The site on UPF0235 protein ENW63_10890, a bacterial protein, posed a problem of mixed chemistry. Its strands placed aromatic and aliphatic side chains right beside charged ones, so a nanobody had to cover greasy patches without stranding polar groups. All structures and binding effects here were a model's predictions, presumably sensible ones, and none was measured.

Target sequence: MDLKQLRRELAEKGHLYLRVKVTASSGRSEIVGNLADGTLKIRLRSAPERGRANAELCELMAEALGVSPKQVEILRGAHAPLKTVLVRS

Starting nanobody: QVQLQESGGGLVQAGGSLRLSCAASGSIPSDSVVGWYRQAPGKQRELVAAILGVDGKFYANSVKGRFTISRDNAANTVYLQMNSLKPEDTAVYYCNVEKVDPGRGGYDYWGQGTQVTVSS

The predicted pose of the binder on its target:
Amino acid sequence: MDLKQLRRELAEKGHLYLRVKVTASSGRSEIVGNLADGTLKIRLRSAPERGRANAELCELMAEALGVSPKQVEILRGAHAPLKTVLVRS
Amino acid sequence: QVQLQESGGGLVQAGGSLRLSCAASGSIPSDSVVGWYRQAPGKQRELVAAILGVDGKFYANSVKGRFTISRDNAANTVYLQMNSLKPEDTAVYYCNVEKVDPGRGGYDYWGQGTQVTVSS
Repeated sequence: MDLKQLRRELAEKGHLYLRVKVTASSGRSEIVGNLADGTLKIRLRSAPERGRANAELCELMAEALGVSPKQVEILRGAHAPLKTVLVRS
Repeated sequence: QVQLQESGGGLVQAGGSLRLSCAASGSIPSDSVVGWYRQAPGKQRELVAAILGVDGKFYANSVKGRFTISRDNAANTVYLQMNSLKPEDTAVYYCNVEKVDPGRGGYDYWGQGTQVTVSS
């Protein structure tokens, strides 16, 4: 995983579609690495209920990519650990 | 490998409706996003709406409640229904197919665009 390259791509393309796999109710909020297929591994502190983990995901992704949380959307998998995320610049 | 052709653009009065079609030459993979983008003169291209599969949808705030994206897998076609059109919607509209892949090794296909002009 190379955050600098992702930020460059985001700036150049104006958007990114990212596949992520979330482990909620973890002791930390971080991008851990990648699965073999390139899916981002993410750990979140929040429980999955009531959209808390999803809100934390958007905040974490926004911080990592230098955008606002409003610029991060979950296209698919809002209620599943495997999600597709749109990030806009 | 996938070729995309937009259609359905034209001139319409404010308040009117148009339906854009994006016909693909083959099956659009289920892990791909079909996006509608628009570019007005002197502005950068912006994402207007996107669909992943049949139910993973995104709309830009400027078009929410007015535009609807949908997909017909049997016809290999994605549609953008545009209602309550405003002069600010005037642009060339493009469809795009992009593979969802953090590695970025997938393909990115663009259509040639269709002009939408909304008169006041």

Numbering is sequential along each chain, with no antibody scheme. Substituted residues always belong to the nanobody, and the partners they contact belong to the target. Each trial was built on and compared with the current lead, initially the starting design.

## Trial 1: position 31

Asp31→Gly removed a CDR1 side chain that only grazed the target's Arg19. The variant was far less likely to bind, by the model, which could not place it confidently. So faint a contact did not explain this, although glycine may have loosened the loop.

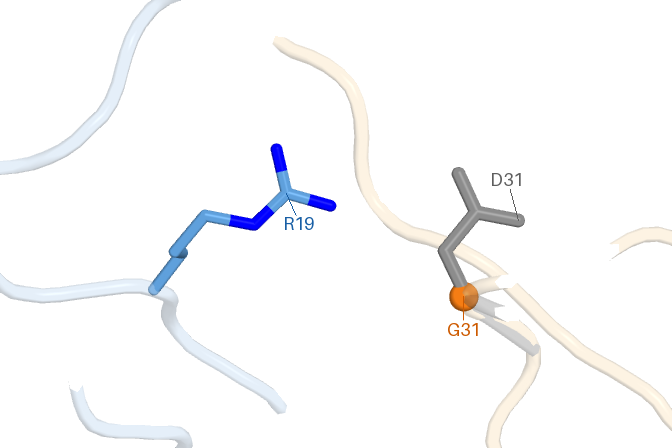
Asp31→Gly overlaid on the lead's pose near Arg19, with the old side chain gray, the new residue orange and target residues blue. These views use one predicted model apiece and draw its polar contacts as dashes; the text follows the consensus of the predictions, so the two can differ.

## Trial 2: positions 56 and 104

Gly56→Ala was paired with Arg104→Glu. Gly56, in CDR2, had brushed the target's Leu75, while Arg104, in CDR3, had formed a salt bridge with Glu9. The modelled interaction stayed about the same, so the lead stood. Ala56 rested against Leu75 and Arg76, and Glu104 found no stable partner. Either the salt bridge mattered little or the added packing offset its loss.

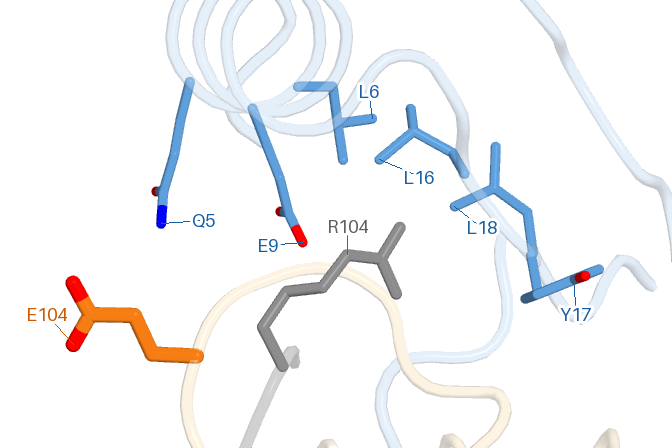
Arg104→Glu, with the target's Glu9, Leu16, Tyr17 and Leu18.

## Trial 3: positions 33 and 50

Val33→Ile and Ala50→Ile enlarged two residues near the target's Tyr17, which Val33 leaned on and Ala50 scarcely reached. The pair was expected to hurt and was dropped. Both isoleucines touched Tyr17, and Ile50 also reached Leu75. The contacts showed no obvious defect, though two larger branched side chains may have crowded the ring.

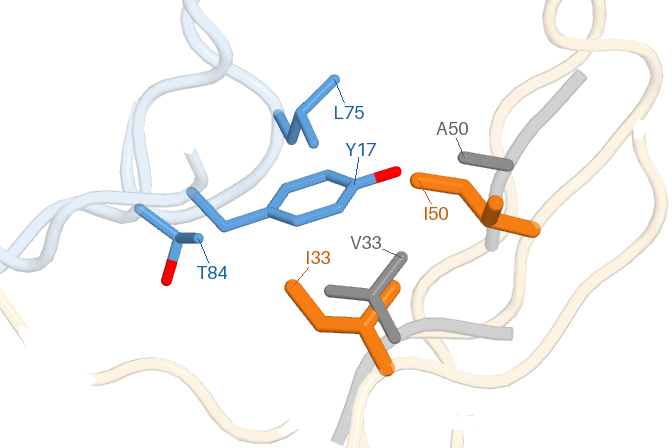
Val33→Ile and Ala50→Ile beside the target's Tyr17, Leu75 and Thr84.

## Trial 4: position 55

Asp55→Ser replaced a CDR2 residue that was salt-bridged to the target's Arg76. Predicted binding was essentially unchanged, and the lead kept its aspartate. Ser55 made no lasting contact, suggesting that the bridge was worth little here, as is common for ion pairs that compete with water.

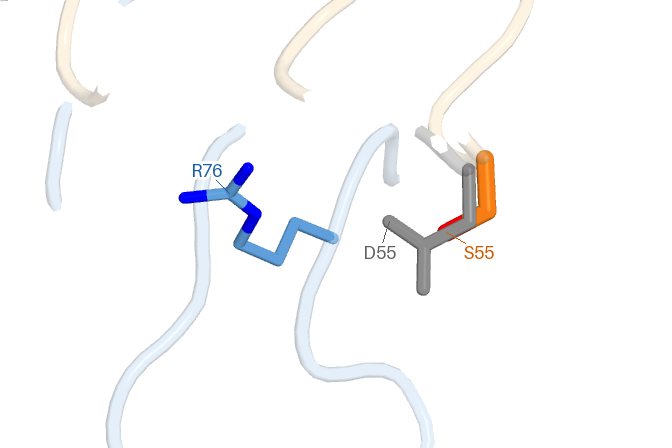
Asp55→Ser next to the target's Arg76.

## Trial 5: positions 56 and 100

Gly56→Leu added bulk at the fringe of the target's Leu75, and Val100→His changed a CDR3 residue lying against Tyr17 and Thr84. The modelled interaction got much weaker, with no reliable docking arrangement. Leucine may have overfilled a space that accepted alanine, or histidine may have fitted poorly against Tyr17.

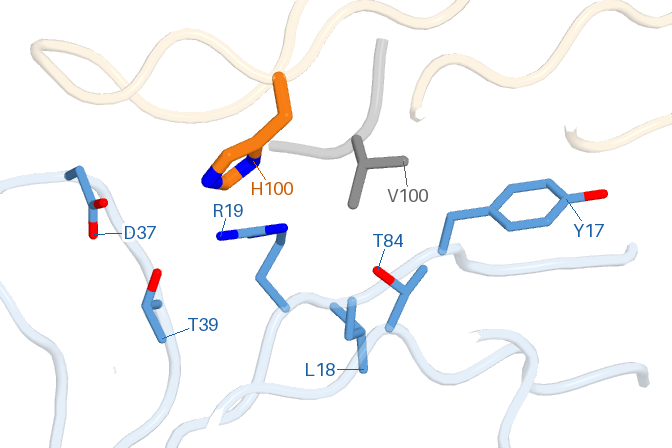
Val100→His among the target's Tyr17, Arg19 and Thr84.

## Trial 6: positions 52, 58 and 100

This trial combined Leu52→Val, Phe58→Trp and Val100→Gln. Leu52 had touched the target's Arg76 and Thr84, with a backbone hydrogen bond to Arg76. Phe58 had covered Glu73, Leu86 and Arg88, and Val100 had met Tyr17 and Thr84.

The model saw no real difference in binding, and the lead remained. Val52 and Trp58 both added contact with Leu75, while Gln100 traded Thr84 for Leu16. However, the backbone bond was gone, and the nanobody's Lys99 approached the like-charged target Arg19. Gains and losses may have cancelled.

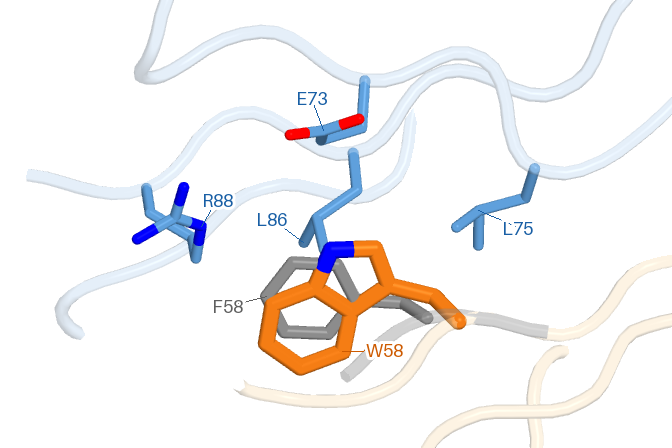
Phe58→Trp against the target's Glu73, Leu75, Leu86 and Arg88.

## Trial 7: positions 31, 33 and 56

Asp31→Glu, Val33→Leu and Gly56→Glu each added length. The originals had, respectively, skimmed the target's Arg19, rested on Tyr17 and skimmed Leu75. Together they were expected to hurt badly, and no trustworthy complex emerged. Crowding was plausible, but no single substitution could be blamed.

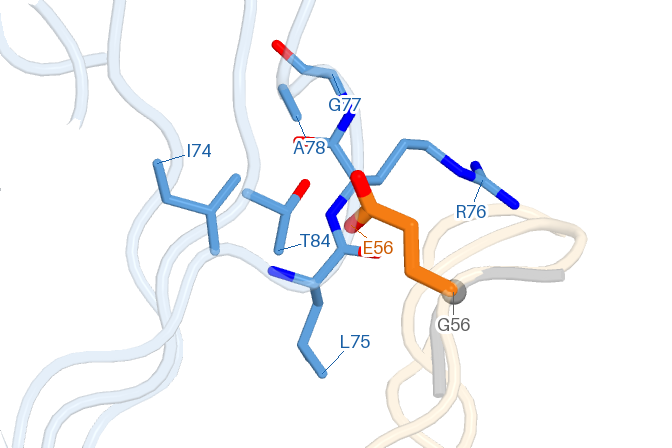
Gly56→Glu overlaid on the lead's pose near the target's Leu75 and Arg76.

## Trial 8: positions 53 and 58

Gly53→Ala altered a residue just within reach of the target's Arg76, and Phe58→Asn removed the ring over Glu73, Leu86 and Arg88. Binding became less likely, by the model. Asn58 hydrogen-bonded to Glu73 and Arg88 and still touched Leu86. Ala53 stayed peripheral, and the nanobody's Leu52 lost its backbone bond to Arg76. The new polar contacts may not have repaid the loss of that bond and the broad aromatic face.

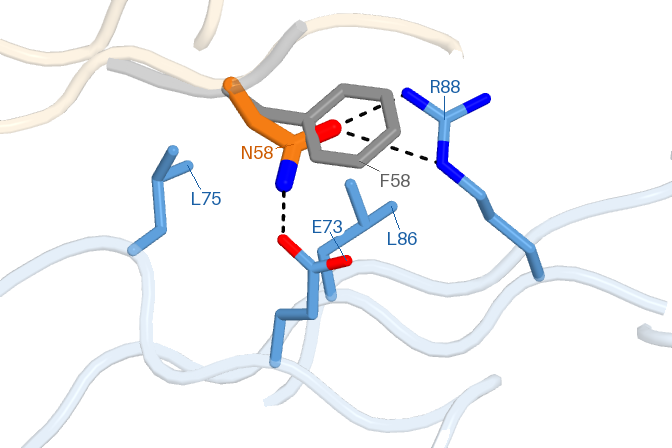
Phe58→Asn with the target's Glu73, Leu86 and Arg88.

## Trial 9: positions 33 and 53

Val33→Ile returned, this time with Gly53→Trp. The valine had sat against the target's Tyr17, and the glycine at the edge of Arg76. The modelled interaction weakened. Ile33 kept the same partner, and Trp53 engaged nothing consistently. The extra bulk apparently bought nothing, and replacing glycine may have strained CDR2.

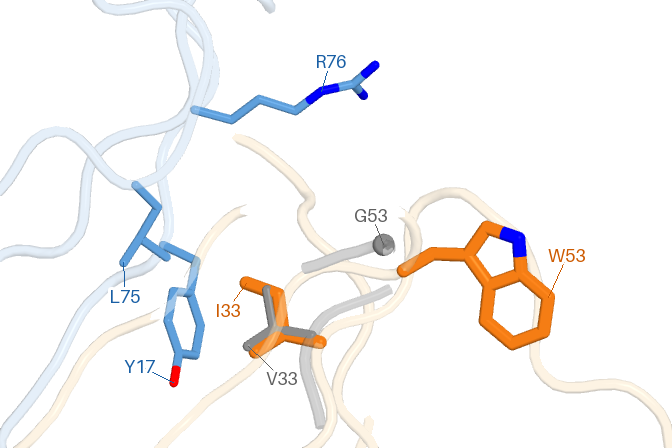
Val33→Ile and Gly53→Trp, with the target's Tyr17, Leu75 and Arg76.

## Trial 10: position 33

Val33→Tyr, made alone, put a ring where valine had met the target's Tyr17. By the model, this variant was much less likely to bind, and its placement was uncertain. With the substitution isolated, the likeliest reading was that this space suited a compact side chain and could not hold an aromatic one.

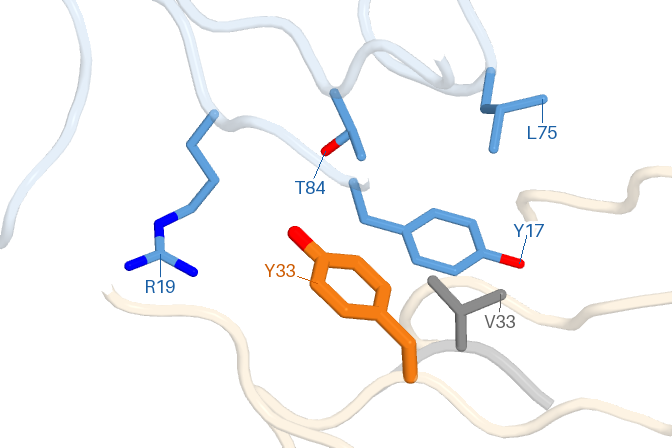
Val33→Tyr near the target's Tyr17, Arg19, Leu75 and Thr84.

## Trial 11: positions 57, 58 and 102

Lys57→Asn, Phe58→Leu and Pro102→Phe came together. Lys57 and Pro102 had only fleeting contact with the target's Leu75 and Gly38, respectively, whereas Phe58 spanned Glu73, Leu86 and Arg88. The modelled interaction fell off sharply, leaving no dependable pose. Losing the ring at 58 or reshaping CDR3 with a bulky residue could each have contributed.

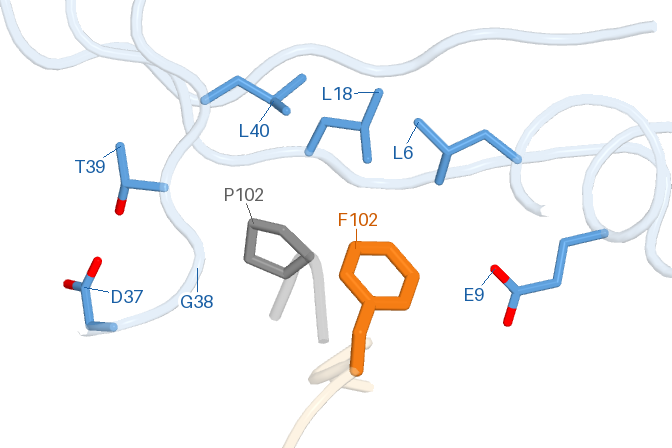
Pro102→Phe overlaid on the lead's pose near the target's Glu9, Leu18 and Gly38.

## Trial 12: position 52

Leu52→Glu introduced a charge where leucine had lain against the target's Arg76 and Thr84 and made a backbone hydrogen bond to Arg76. The modelled interaction got stronger, and this variant became the current lead.

Glu52 formed a salt bridge with Arg19 and a hydrogen bond with Thr84, while contacting Leu75 and Arg76. The nanobody's Lys57 also gained a backbone-to-backbone hydrogen bond with Leu75. Glutamate probably suited the spot because its methylenes preserved packing while its carboxylate answered the nearby arginines.

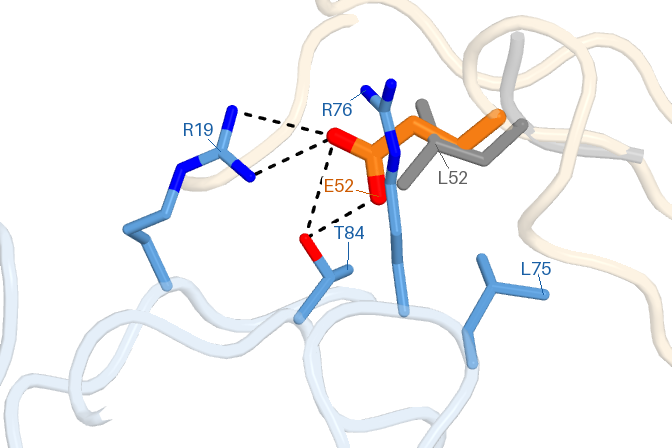
Leu52→Glu among the target's Arg19, Leu75, Arg76 and Thr84.

## Trial 13: positions 55 and 56

Asp55→Tyr and Gly56→Asp moved an acid one step along CDR2. Asp55 had paired with the target's Arg76, and Gly56 had lightly touched Leu75 and Arg76. The move was expected to hurt and was not kept. Asp56 and Glu52 both bridged to Arg76, but Tyr55 had no steady partner and Lys57 lost its backbone bond to Leu75. The backbone fit may have mattered more than additional charge pairing.

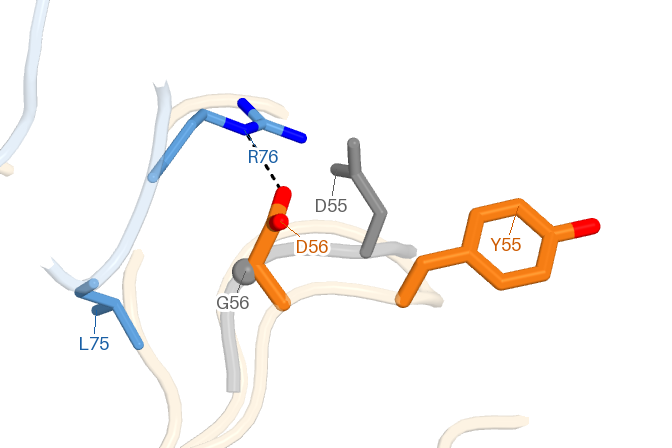
Gly56→Asp and Asp55→Tyr beside the target's Leu75 and Arg76.

## Trial 14: positions 33, 58 and 103

Val33→Trp, Phe58→Trp and Gly103→Val all added volume. Val33 had contacted the target's Tyr17 and Leu75, Phe58 had covered Glu73, Leu86 and Arg88, and Gly103 had grazed Gln5 and Glu9. The model rated binding far less likely and settled on no convincing complex. Trp33 was the natural suspect, since tyrosine there had been damaging alone and Trp58 had been tolerated in trial 6.

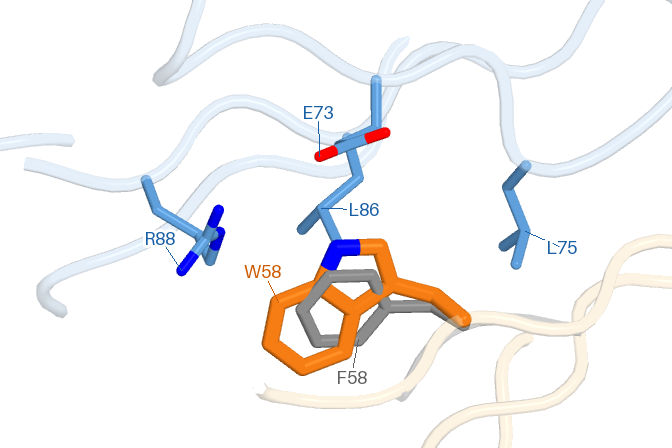
Phe58→Trp overlaid on the lead's pose by the target's Glu73, Leu75, Leu86 and Arg88.

## Trial 15: positions 55 and 98

Asp55→Ser, at the salt bridge to the target's Arg76, was joined by Glu98→Asp. In CDR3, Glu98 had bridged to Lys13, hydrogen-bonded to His15 and touched Tyr17. The modelled interaction became much weaker. Ser55 hardly reached Arg76, but Asp98 kept all of glutamate's partners, so the contacts did not explain the size of the drop. Ser55 had been neutral in the starting design, which tentatively implicated the shorter reach at 98.

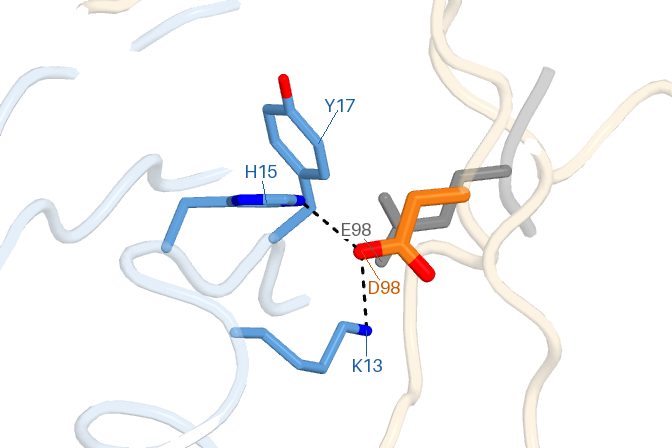
Glu98→Asp with the target's Lys13, His15 and Tyr17.

## Trial 16: positions 100 and 101

Val100→Ile and Asp101→Asn changed neighbours in CDR3. Val100 had rested on the target's Tyr17, Arg19 and Thr84, while Asp101 had just brushed Tyr17. The pair was expected to help, and both entered the current lead.

Ile100 extended its contacts to Leu18. Asn101 made a backbone-to-backbone hydrogen bond with Tyr17 and also bonded to the backbones of Arg19 and Gly38. Unlike a carboxylate, an amide can donate hydrogen bonds, which may have helped seat the loop, though the isoleucine's share could not be separated.

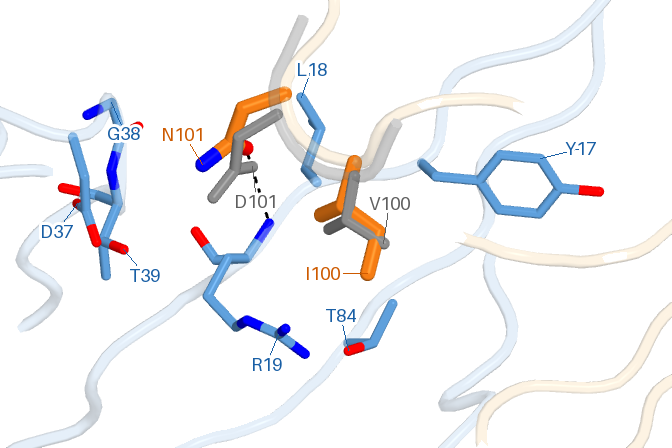
Asp101→Asn and Val100→Ile along the target's Tyr17, Leu18, Arg19 and Gly38.

## Trial 17: positions 57, 58 and 98

The substitutions were Lys57→Leu, Phe58→Glu and Glu98→Trp. Lys57 had shared a backbone bond with the target's Leu75, Phe58 had lain across Glu73, Leu86 and Arg88, and Glu98 had engaged Lys13, His15 and Tyr17. Predicted binding weakened drastically, and the model offered no credible pose. An acid near Glu73 could have been repelled, and tryptophan may have been too large for the polar site at 98.

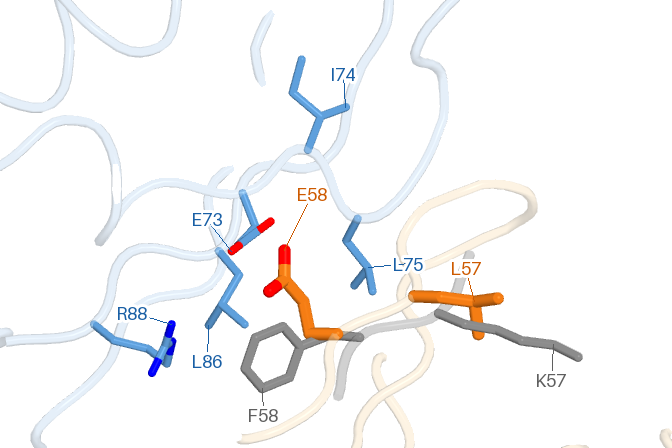
Phe58→Glu and Lys57→Leu overlaid on the lead's pose near the target's Glu73, Leu75, Leu86 and Arg88.

## Trial 18: positions 57, 58 and 101

Lys57→Met and Phe58→Met were combined with Asn101→Arg. Lys57 had bonded to the backbone of the target's Leu75, Phe58 had covered Glu73, Leu86 and Arg88, and Asn101 had held the backbones of Tyr17, Arg19 and Gly38.

This variant was less likely to bind, by the model, and was set aside. The pose shifted, Met58 touched only Leu75 and Leu86, and the hydrogen bonds at 57 and 101 disappeared. Losing those anchors probably let the nanobody slide.

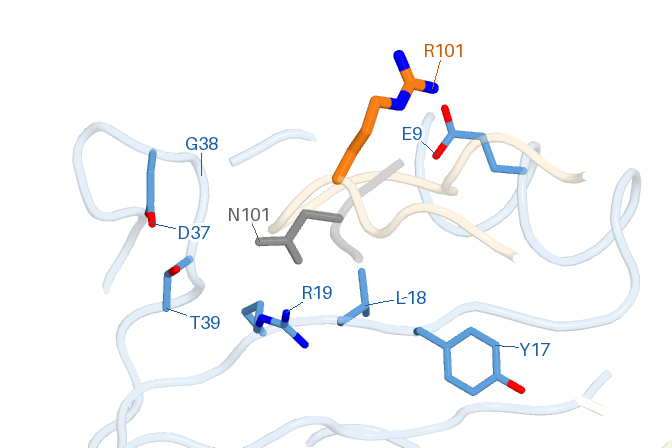
Asn101→Arg near the target's Glu9, Tyr17, Arg19 and Gly38.

## Trial 19: positions 98, 102 and 103

Glu98→Gln, Pro102→Val and Gly103→His reworked CDR3. Glu98 had bridged to the target's Lys13 and contacted His15 and Tyr17. Pro102 had hovered near Glu9, Lys13 and Leu16 through Leu18, and Gly103 near Glu9. The modelled interaction strengthened, and all three were carried forward.

Gln98 gave up the salt bridge but kept a hydrogen bond to His15 and added bonds to the backbones of His15 and Tyr17. Val102 settled against Lys13, and His103 against Leu6 and Glu9, although the nanobody's Asn101 lost its bond to Gly38. Backbone recognition and fuller coverage of the helix may both have helped.

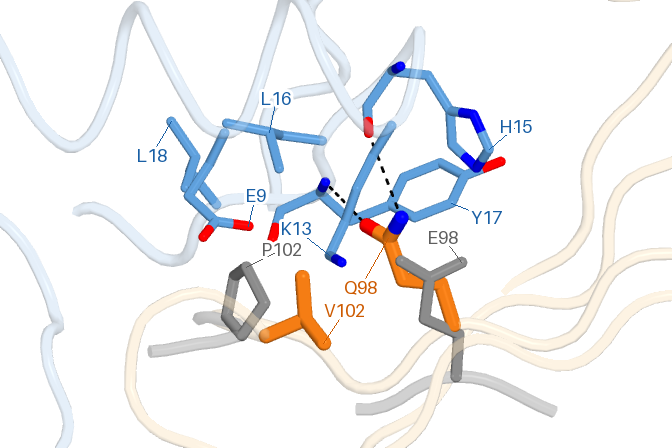
Glu98→Gln and Pro102→Val with the target's Lys13, His15, Leu16 and Tyr17.

## The resulting design and the target's preferences

The best design overall carried Leu52→Glu, Glu98→Gln, Val100→Ile, Asp101→Asn, Pro102→Val and Gly103→His. It had a confidently modelled interface and was predicted to be far more likely to bind than the start.

Final nanobody: QVQLQESGGGLVQAGGSLRLSCAASGSIPSDSVVGWYRQAPGKQRELVAAIEGVDGKFYANSVKGRFTISRDNAANTVYLQMNSLKPEDTAVYYCNVQKINVHRGGYDYWGQGTQVTVSS

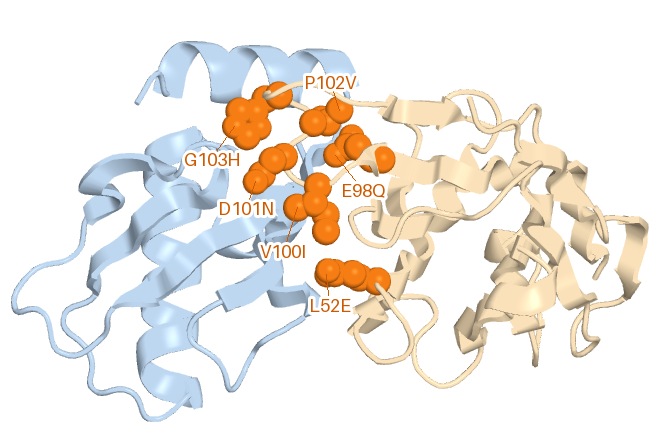
The final complex, with the target pale blue, the nanobody pale orange and side chains that differ from the start as orange spheres.

The predictions favored a binder that engaged the target's strand backbone from His15 to Arg19 while surrounding Tyr17 with modest hydrophobic groups. In the nanobody, that meant amides at 98 and 101, isoleucine at 100, and small residues at 33 and 50, with Val102 and His103 covering the helix. The CDR3 gains came in groups, so individual credit remained uncertain.

The clearest single gain was glutamate at 52, between the target's Arg19, Arg76 and Thr84. An aromatic residue at 58 was favored over the target's Leu86 and its charged neighbours, with the nanobody's framework Leu47 alongside and Tyr37 at the target's His15.

The predictions argued against a ring at 33 or glycine at 31 and, less directly, against bulk at 53 or 56, shortening residue 98, and losing the ring at 58. Extra salt bridges were no guarantee of stronger predicted binding, especially when a backbone hydrogen bond was lost along the way.